A binding site made mostly of loops asks a helical binder to satisfy several kinds of chemistry at once. On this target, a carboxypeptidase regulatory-like domain-containing protein from Cytophagales, methionine and aromatic side chains lie among charged groups and backbone hydrogen-bonding partners. The binder was an 85-residue minibinder. All structures and outcomes described here were computed by prediction, and none was measured.

Target sequence: MKHLFIPILVFFVISCKSMQAQKIEQGITGTVRWYEGNMMPGPDTKTNEGQAVEREIHIYELVTMQAAHREGELYKDVPSKLVTTIMTDRSGNFSVSLPPGRYSLFTKEEDGLFANTFDGEGNINPVTVKEGKVTEVKININYKAYY

Starting binder sequence: SLKLIKRNLIKAEIHIMEAENHATRGKRRLKKIEKEEPHNGKKGEEEKEERKENLIKHTIQHVLYHIAMALFYILLALYIYLEEQ

Predicted structure:
Amino acid sequence: MKHLFIPILVFFVISCKSMQAQKIEQGITGTVRWYEGNMMPGPDTKTNEGQAVEREIHIYELVTMQAAHREGELYKDVPSKLVTTIMTDRSGNFSVSLPPGRYSLFTKEEDGLFANTFDGEGNINPVTVKEGKVTEVKININYKAYY
Amino acid sequence: SLKLIKRNLIKAEIHIMEAENHATRGKRRLKKIEKEEPHNGKKGEEEKEERKENLIKHTIQHVLYHIAMALFYILLALYIYLEEQ
């Protein structure tokens, strides 16, 4: 009886350590922070670093603002291929392995998809993944903040 | 070149979108402030009015900044076009 429990315990420890120690060699890693309320400079302005949040991240093949359908500050239709989705953890962190390529990142919000950065070609939240490299990003969800 | 003209027009479009975003946020926040009940009587009313004035000022500043940047990129695209004639 005692000898049977020892092998089972070692197996669980190895499994937990493997899951906990997961590192990516190629893809995207980053953070998501939520911003809302008064962000304007002034005597009543509070310091606000944003809140770490759990959010669903939708990763599409690269797409332009001209091709996607936006209503207000949220995208309602993204015509490129959805490659994968991933959740941030409680600290707002995420990592995902991806093939080399160019991607557009959105966060899933109640009424649509949010993205707030663009390059000179109009690509939405563009991220390039190079072979054997991890690209780091910072995502700030700020459509309910005012400055 | 046509590529450079297109890139500058896209940058102008992005700034126009940001101006619209700031205007929309400003209008929504002002509406929320208007619905708030002032606290502490007359002092609370003065604080509410100050917050509205500050919000309007900063909203206009952000909108004007982005409009100016959009105009800059449009004029740069026009300059490149005229130099290539």

In the starting model, binder helix 1 ran from target E121, past M65 and F118, to R70, E73 and Y146, while helix 2 reached target M40, Y146 and Y147. Each round introduced one or more substitutions into the template, the best design up to that point, and was compared with it.

## Round 1: I10S

I10S decreased predicted affinity. In the template, I10 on binder helix 1 packed against target E121; with serine, the complex could not be modelled reliably. The small, unbranched side chain probably offered too little packing surface. The template was kept.

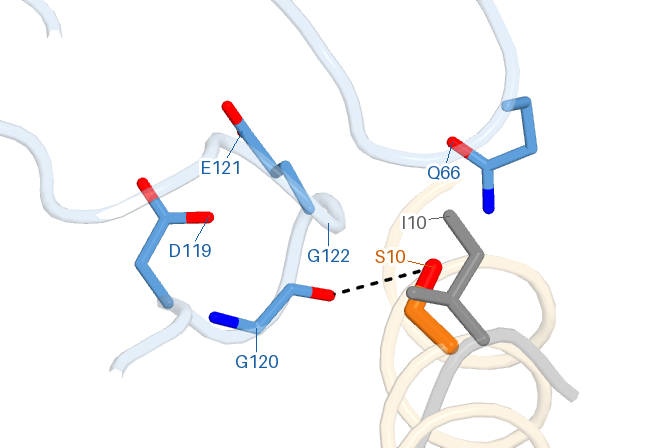
I10S near target G120 and E121, with the old side chain in gray, the new one in orange and target residues in blue. These views use one predicted model apiece and draw its polar contacts as dashes; the discussion ignores those that don't recur across predictions.

## Round 2: I10K/E18Q/R25Y

The I10K/E18Q/R25Y variant was predicted to bind much more weakly and was discarded. On helix 1, I10 had packed against target E121, E18 had grazed target N116 and F118, and R25 had formed a salt bridge with target E73. Tyrosine cannot supply that positive charge, but no dependable binding geometry emerged, and the three effects could not be separated.

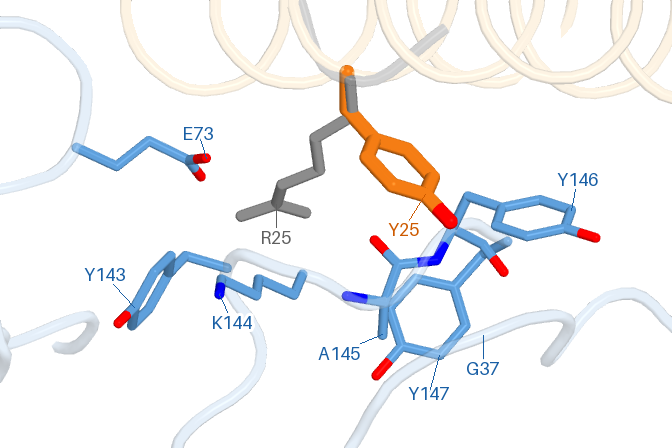
R25Y near target E73 and Y143 to Y147, with the variant superimposed on the template's pose.

## Round 3: R7E/I10R/R29I

With R7E/I10R/R29I, the modelled interface deteriorated sharply, so the template stood. Binder R7 had formed a salt bridge with target E121, I10 had packed on the same residue, and R29 had hydrogen-bonded to and packed on target Y146. The variant's placement was uncertain. Repulsion between the new glutamate and target E121 was one possible contributor.

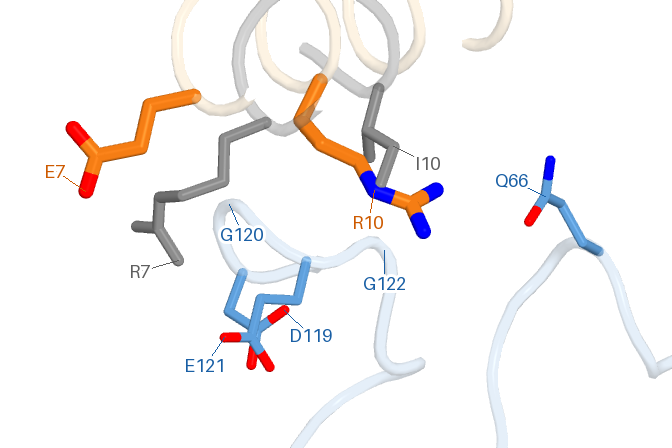
I10R and R7E beside the target loop from D119 to G122.

## Round 4: E20T

E20T left predicted affinity essentially unchanged and was not adopted. Binder E20, on helix 1, had only brushed target R70, and threonine made no persistent contact. Elsewhere, binder H22 gained packing against target Y147. The acidic group at position 20 appeared to contribute little.

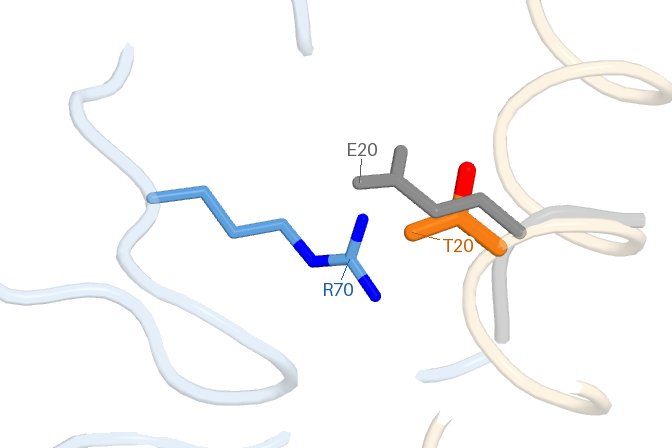
E20T near target R70.

## Round 5: M17S

M17S caused a large decrease in predicted affinity and was rejected. Binder M17, in the middle of helix 1, had packed against target M65, R70 and F118. Serine is too short and polar to cover that surface, which probably explains why no reliable complex was obtained.

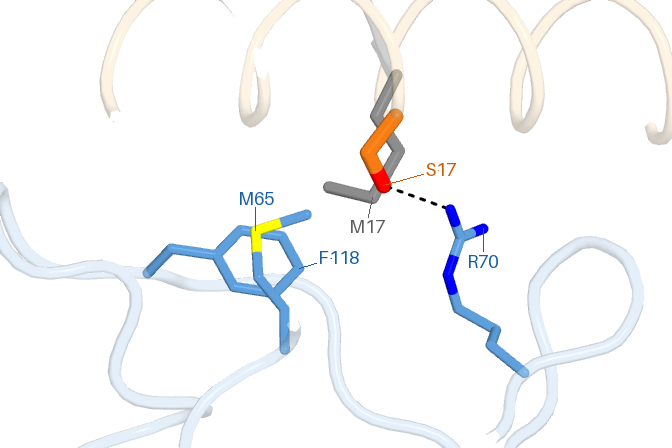
M17S facing target M65, R70 and F118.

## Round 6: I14R

After I14R, the binder was predicted to bind far more weakly, and the template was retained. I14 had packed on target M65 and F118, one helical turn from binder M17. The model could not settle on a position for the variant, plausibly because a long, charged side chain is costly to bury against nonpolar groups.

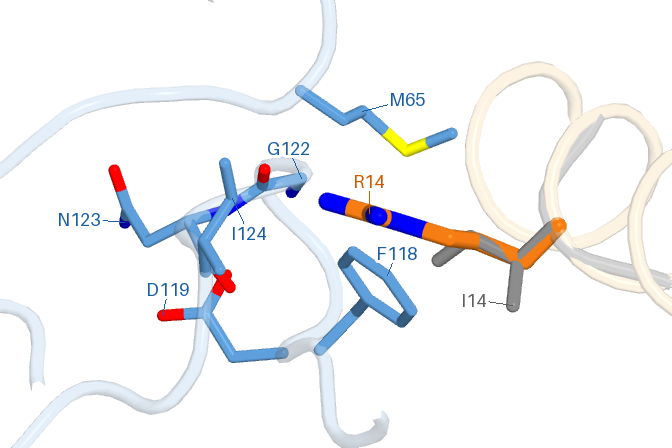
I14R near target M65 and F118, with the variant overlaid on the template's pose.

## Round 7: I10T/T24S

I10T/T24S increased predicted affinity and became the template. Binder T10 kept the packing that isoleucine had made on target E121 and extended it to G120. Position 24, also on helix 1, made no lasting target contact before or after. Threonine retains the beta branch that serine lacks while being smaller and more polar than isoleucine, which may suit this acidic loop. Neither substitution was tested alone, however.

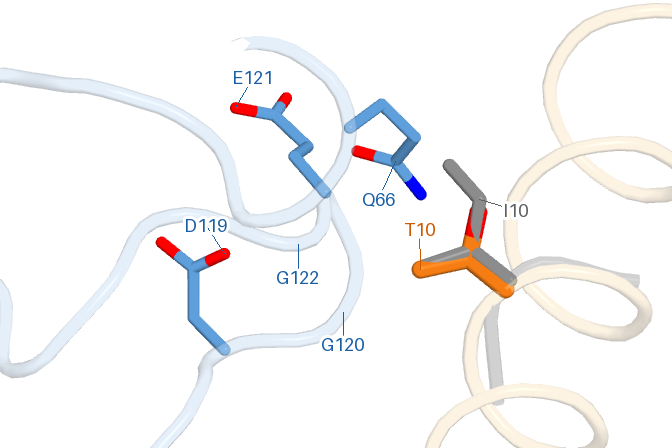
I10T beside target G120 and E121.

## Round 8: R25I/L55I

R25I/L55I made the modelled interface deteriorate severely, and neither substitution was kept. Binder R25 had paired with target E73, whereas L55 on helix 2 lay only at the fringe of target M40. No trustworthy arrangement was found for the variant. Loss of the salt bridge seemed the likelier cause, although a beta-branched residue at position 55 could also have disturbed the helix.

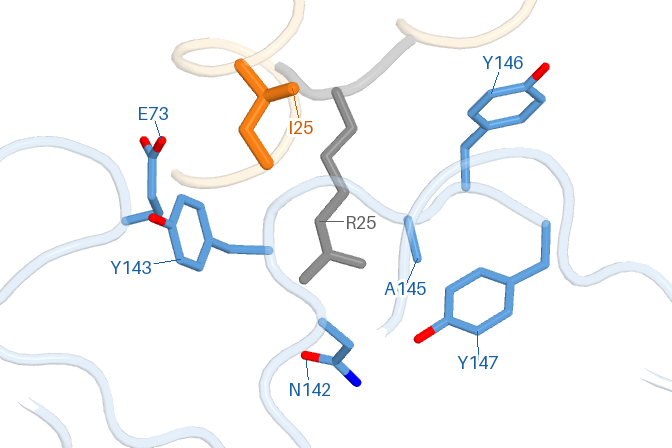
R25I near target E73, N142 and Y143.

## Round 9: M17S/R28K

For M17S/R28K, predicted affinity decreased steeply and the docking was unreliable, leaving the template in place. Binder M17 had covered target M65, R70 and F118, while R28 on helix 1 had made a salt bridge with target E73 and a hydrogen bond to the backbone of target Y143. M17S alone had produced a similar result, so little could be learned about the lysine.

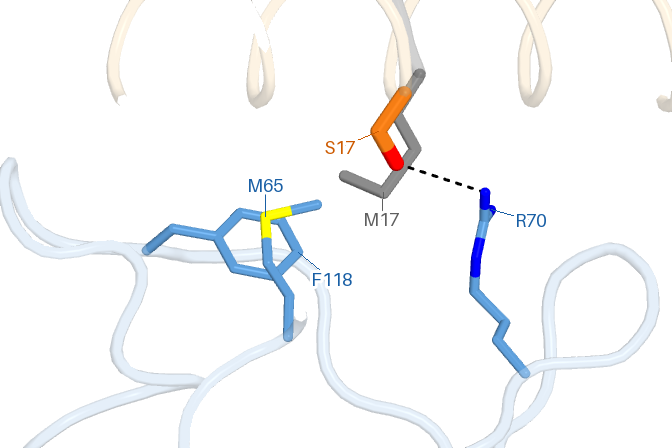
M17S against target M65, R70 and F118.

## Round 10: H58N

H58N had no appreciable effect on the modelled interface and was not taken up. At this position on binder helix 2, histidine and asparagine both packed against target M40. The contact apparently did not require a ring.

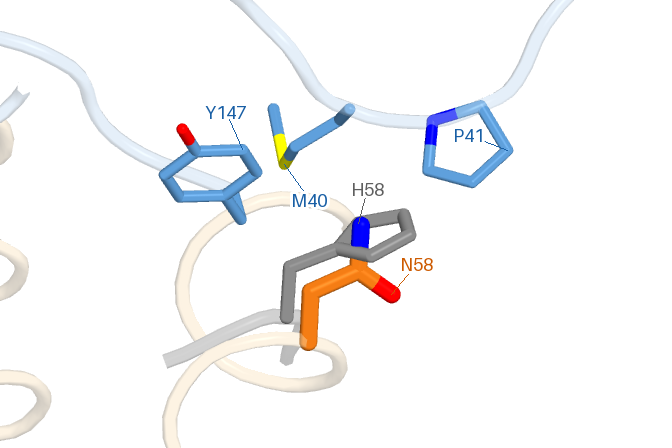
H58N near target M40, P41 and Y147.

## Round 11: E13P/R25K/H62N

E13P/R25K/H62N was predicted to bind much more weakly and was set aside. The binder shifted to a different pose. P13 lost the glutamate's packing on target M65 and hydrogen bond to Q66, and N62 lost the histidine's packing and backbone hydrogen bond at target Y147. K25 paired with target E54 in place of E73 and lay close to the like-charged target R90. Proline may have distorted helix 1, but its effect was not isolated.

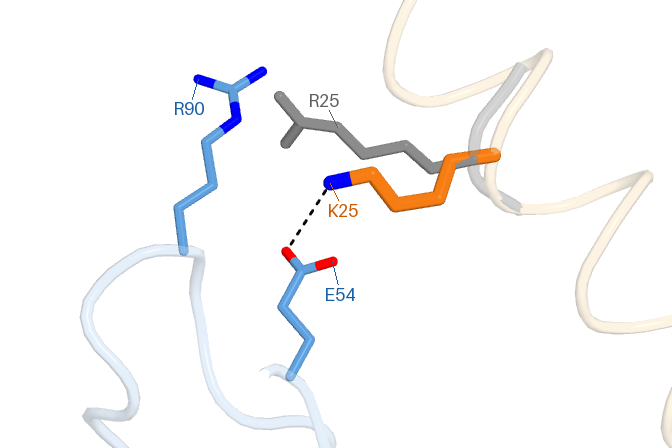
R25K near target E54 and R90, with the template binder superimposed on the new pose.

## Round 12: N21M

N21M led to a marked deterioration of the modelled interface and was dropped. On binder helix 1, N21 had hydrogen-bonded to target R70 and packed on target E73; methionine preserved only the packing. The amide's hydrogen bond therefore seemed important between these charged residues.

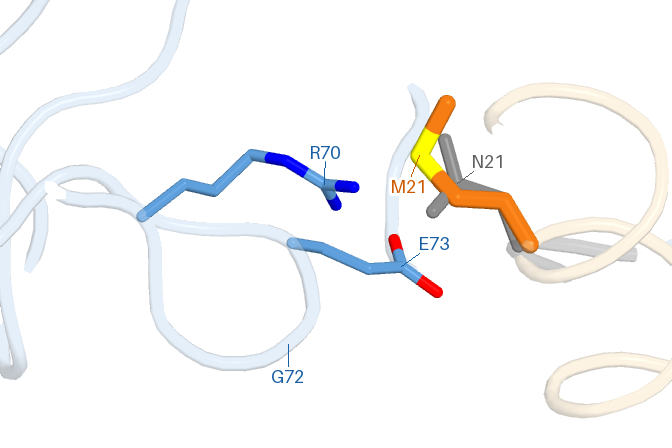
N21M beside target R70, G72 and E73.

## Round 13: R29E

With R29E, the binder was predicted to bind more tightly, and this variant became the template. Both arginine and glutamate packed on target Y146, so the contact changes lay with their neighbours. Binder R25 gained a hydrogen bond to target Y147, and binder R28 gained packing and a backbone hydrogen bond at target K144. Reversing the charge may have eased repulsion among the binder's arginines and target K144, helping this end of helix 1 to settle.

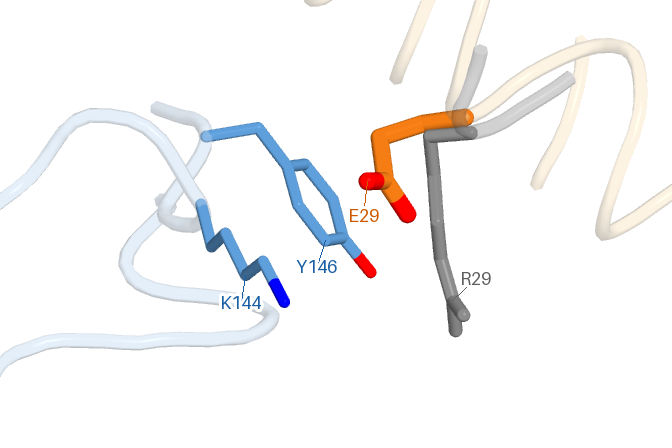
R29E near target K144 and Y146.

## Round 14: E13I/R25K/R28K

Predicted affinity for E13I/R25K/R28K decreased, and the template was kept. Binder I13 only skimmed target M65 and lost the glutamate's contacts with Q66. K25 retained the salt bridge to target E73 and exchanged the hydrogen bond to Y147 for backbone bonds to N142 and A145 and packing on Y143 and Y146.

Binder K28, however, lost the arginine's packing on target K144 and its hydrogen bonds to the backbone of Y143, K144 and A145. Binder N21 also lost its bond to target R70. Lysine cannot reproduce arginine's broad array of donors, which may have contributed.

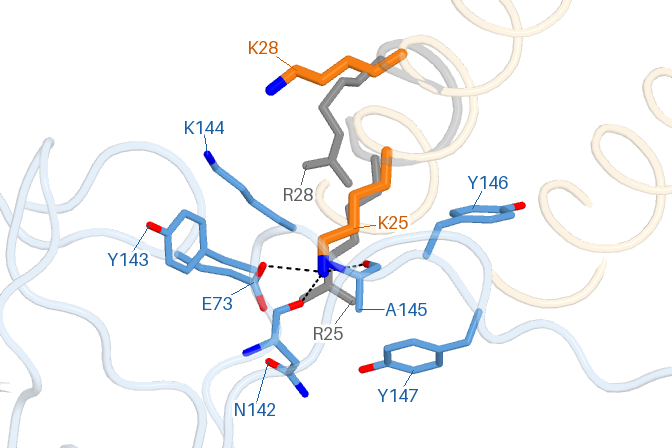
R25K and R28K near target E73 and the loop from N142 to Y147.

## Round 15: H58N/I60K/H62L

H58N/I60K/H62L, all on helix 2, improved the modelled interface and was adopted as the template. Binder N58 still packed on target M40, and now also packed on target Y147 and hydrogen-bonded to its backbone. L62 lost the histidine's backbone bond to Y147 but kept the packing. Position 60 stayed clear of the target, and binder R25 moved its hydrogen bond from target Y147 to the backbone of N142.

H58N alone had been neutral in an earlier template. Here asparagine may have taken over the polar role while leucine supplied nonpolar surface, although a contribution from I60K could not be excluded.

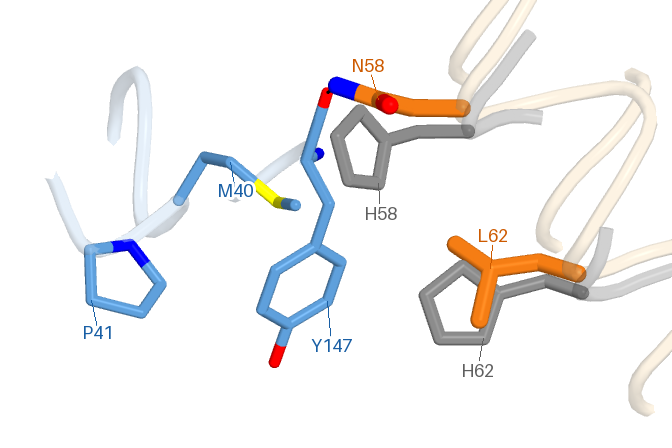
H58N and H62L near target M40 and Y147.

## Round 16: E13M/E29R

The E13M/E29R pair was predicted to bind more weakly and was not retained. Binder M13 made only glancing contact with target Q66, losing the hydrogen bond there and the packing on M65. R29 packed on and hydrogen-bonded to target Y146, but binder R28 lost its packing and backbone bond at target K144. Binder R25 traded its backbone bond to target N142 for packing on E73, N142 and Y143. This partly mirrored round 13, though either substitution could have been responsible.

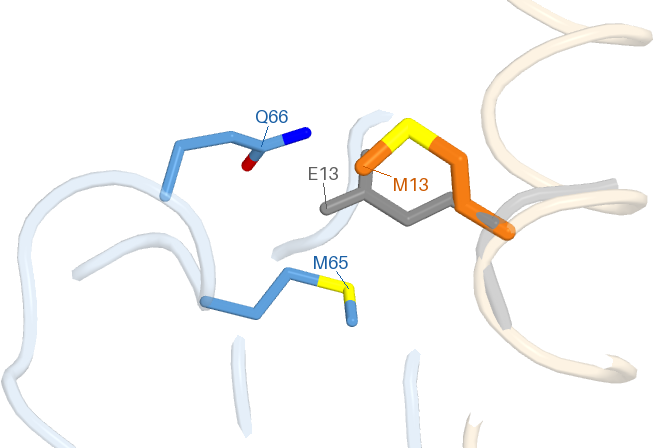
E13M beside target M65 and Q66.

## Round 17: K3R

K3R left the modelled interface about as good as before, and the template stood. Near the start of binder helix 1, K3 had made marginal contact with target E121, whereas arginine formed a salt bridge with it. The contacts did not explain why this brought no gain.

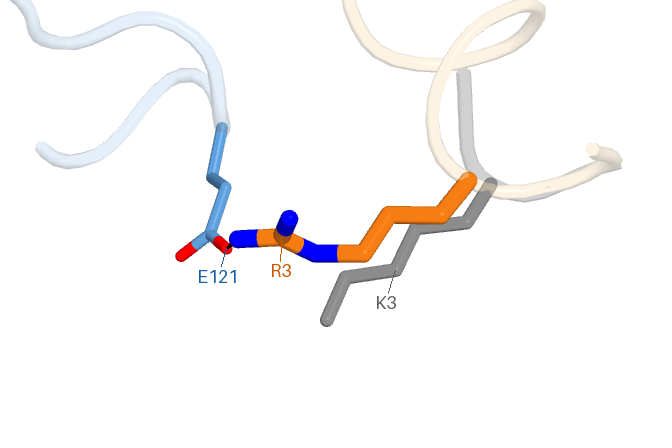
K3R near target E121.

## Round 18: K3P

Following K3P, predicted affinity held roughly steady, and the template was again unchanged. Proline gave up the lysine's slight contact with target E121. It was probably tolerated because the first turn of a helix has little need for backbone NH donors.

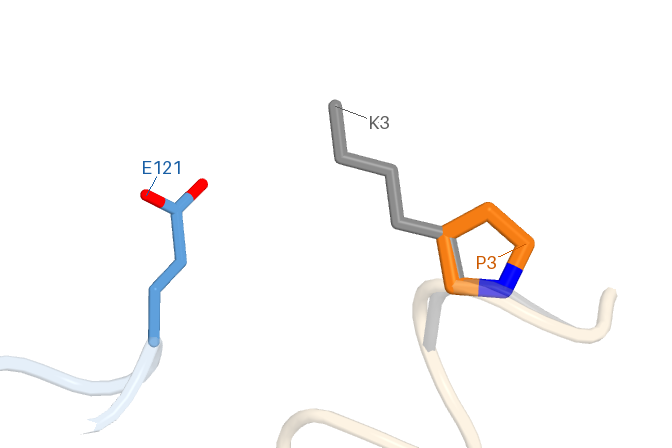
K3P near target E121.

## The final design and what the target favors

The best design was the round 15 template, carrying I10T/T24S/R29E/H58N/I60K/H62L. Its modelled interface was well defined, and it was predicted to bind much more tightly than the starting binder.

Final binder sequence: SLKLIKRNLTKAEIHIMEAENHASRGKRELKKIEKEEPHNGKKGEEEKEERKENLIKNTKQLVLYHIAMALFYILLALYIYLEEQ

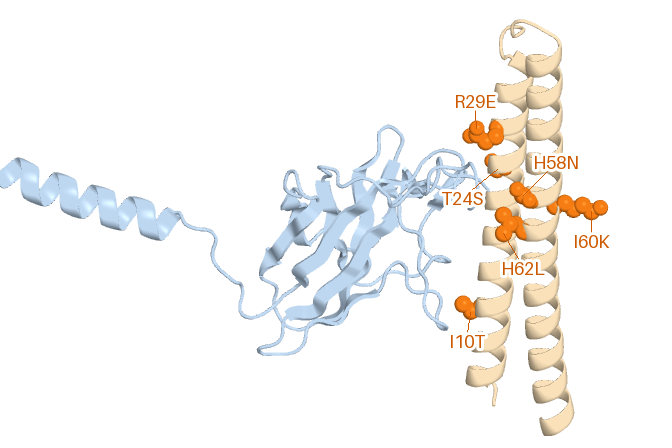
The final complex, with the target in pale blue, the binder in pale orange and side chains that differ from the start as orange spheres.

The predictions favored a nonpolar centre, with binder I14 and M17 covering target M65 and F118, flanked by specific polar contacts. These included binder E13 with target Q66 and binder N21 with target R70. Arginines at binder positions 25 and 28 suited target E73 and the backbone from N142 to K144, although both were only replaced in combination with other substitutions. Glutamate was preferred to arginine at neighbouring position 29.

The best models also placed a small, branched threonine at binder position 10 against target G120 and E121, and paired an amide at position 58 with a leucine at 62 around target Y147. Binder positions 3 and 20 tolerated the changes tried. The predictions argued against serine at position 10 or 17, arginine at 14 and methionine at 21 and, less directly, against long basic residues at 10, proline at 13 and loss of the positive charge at 25.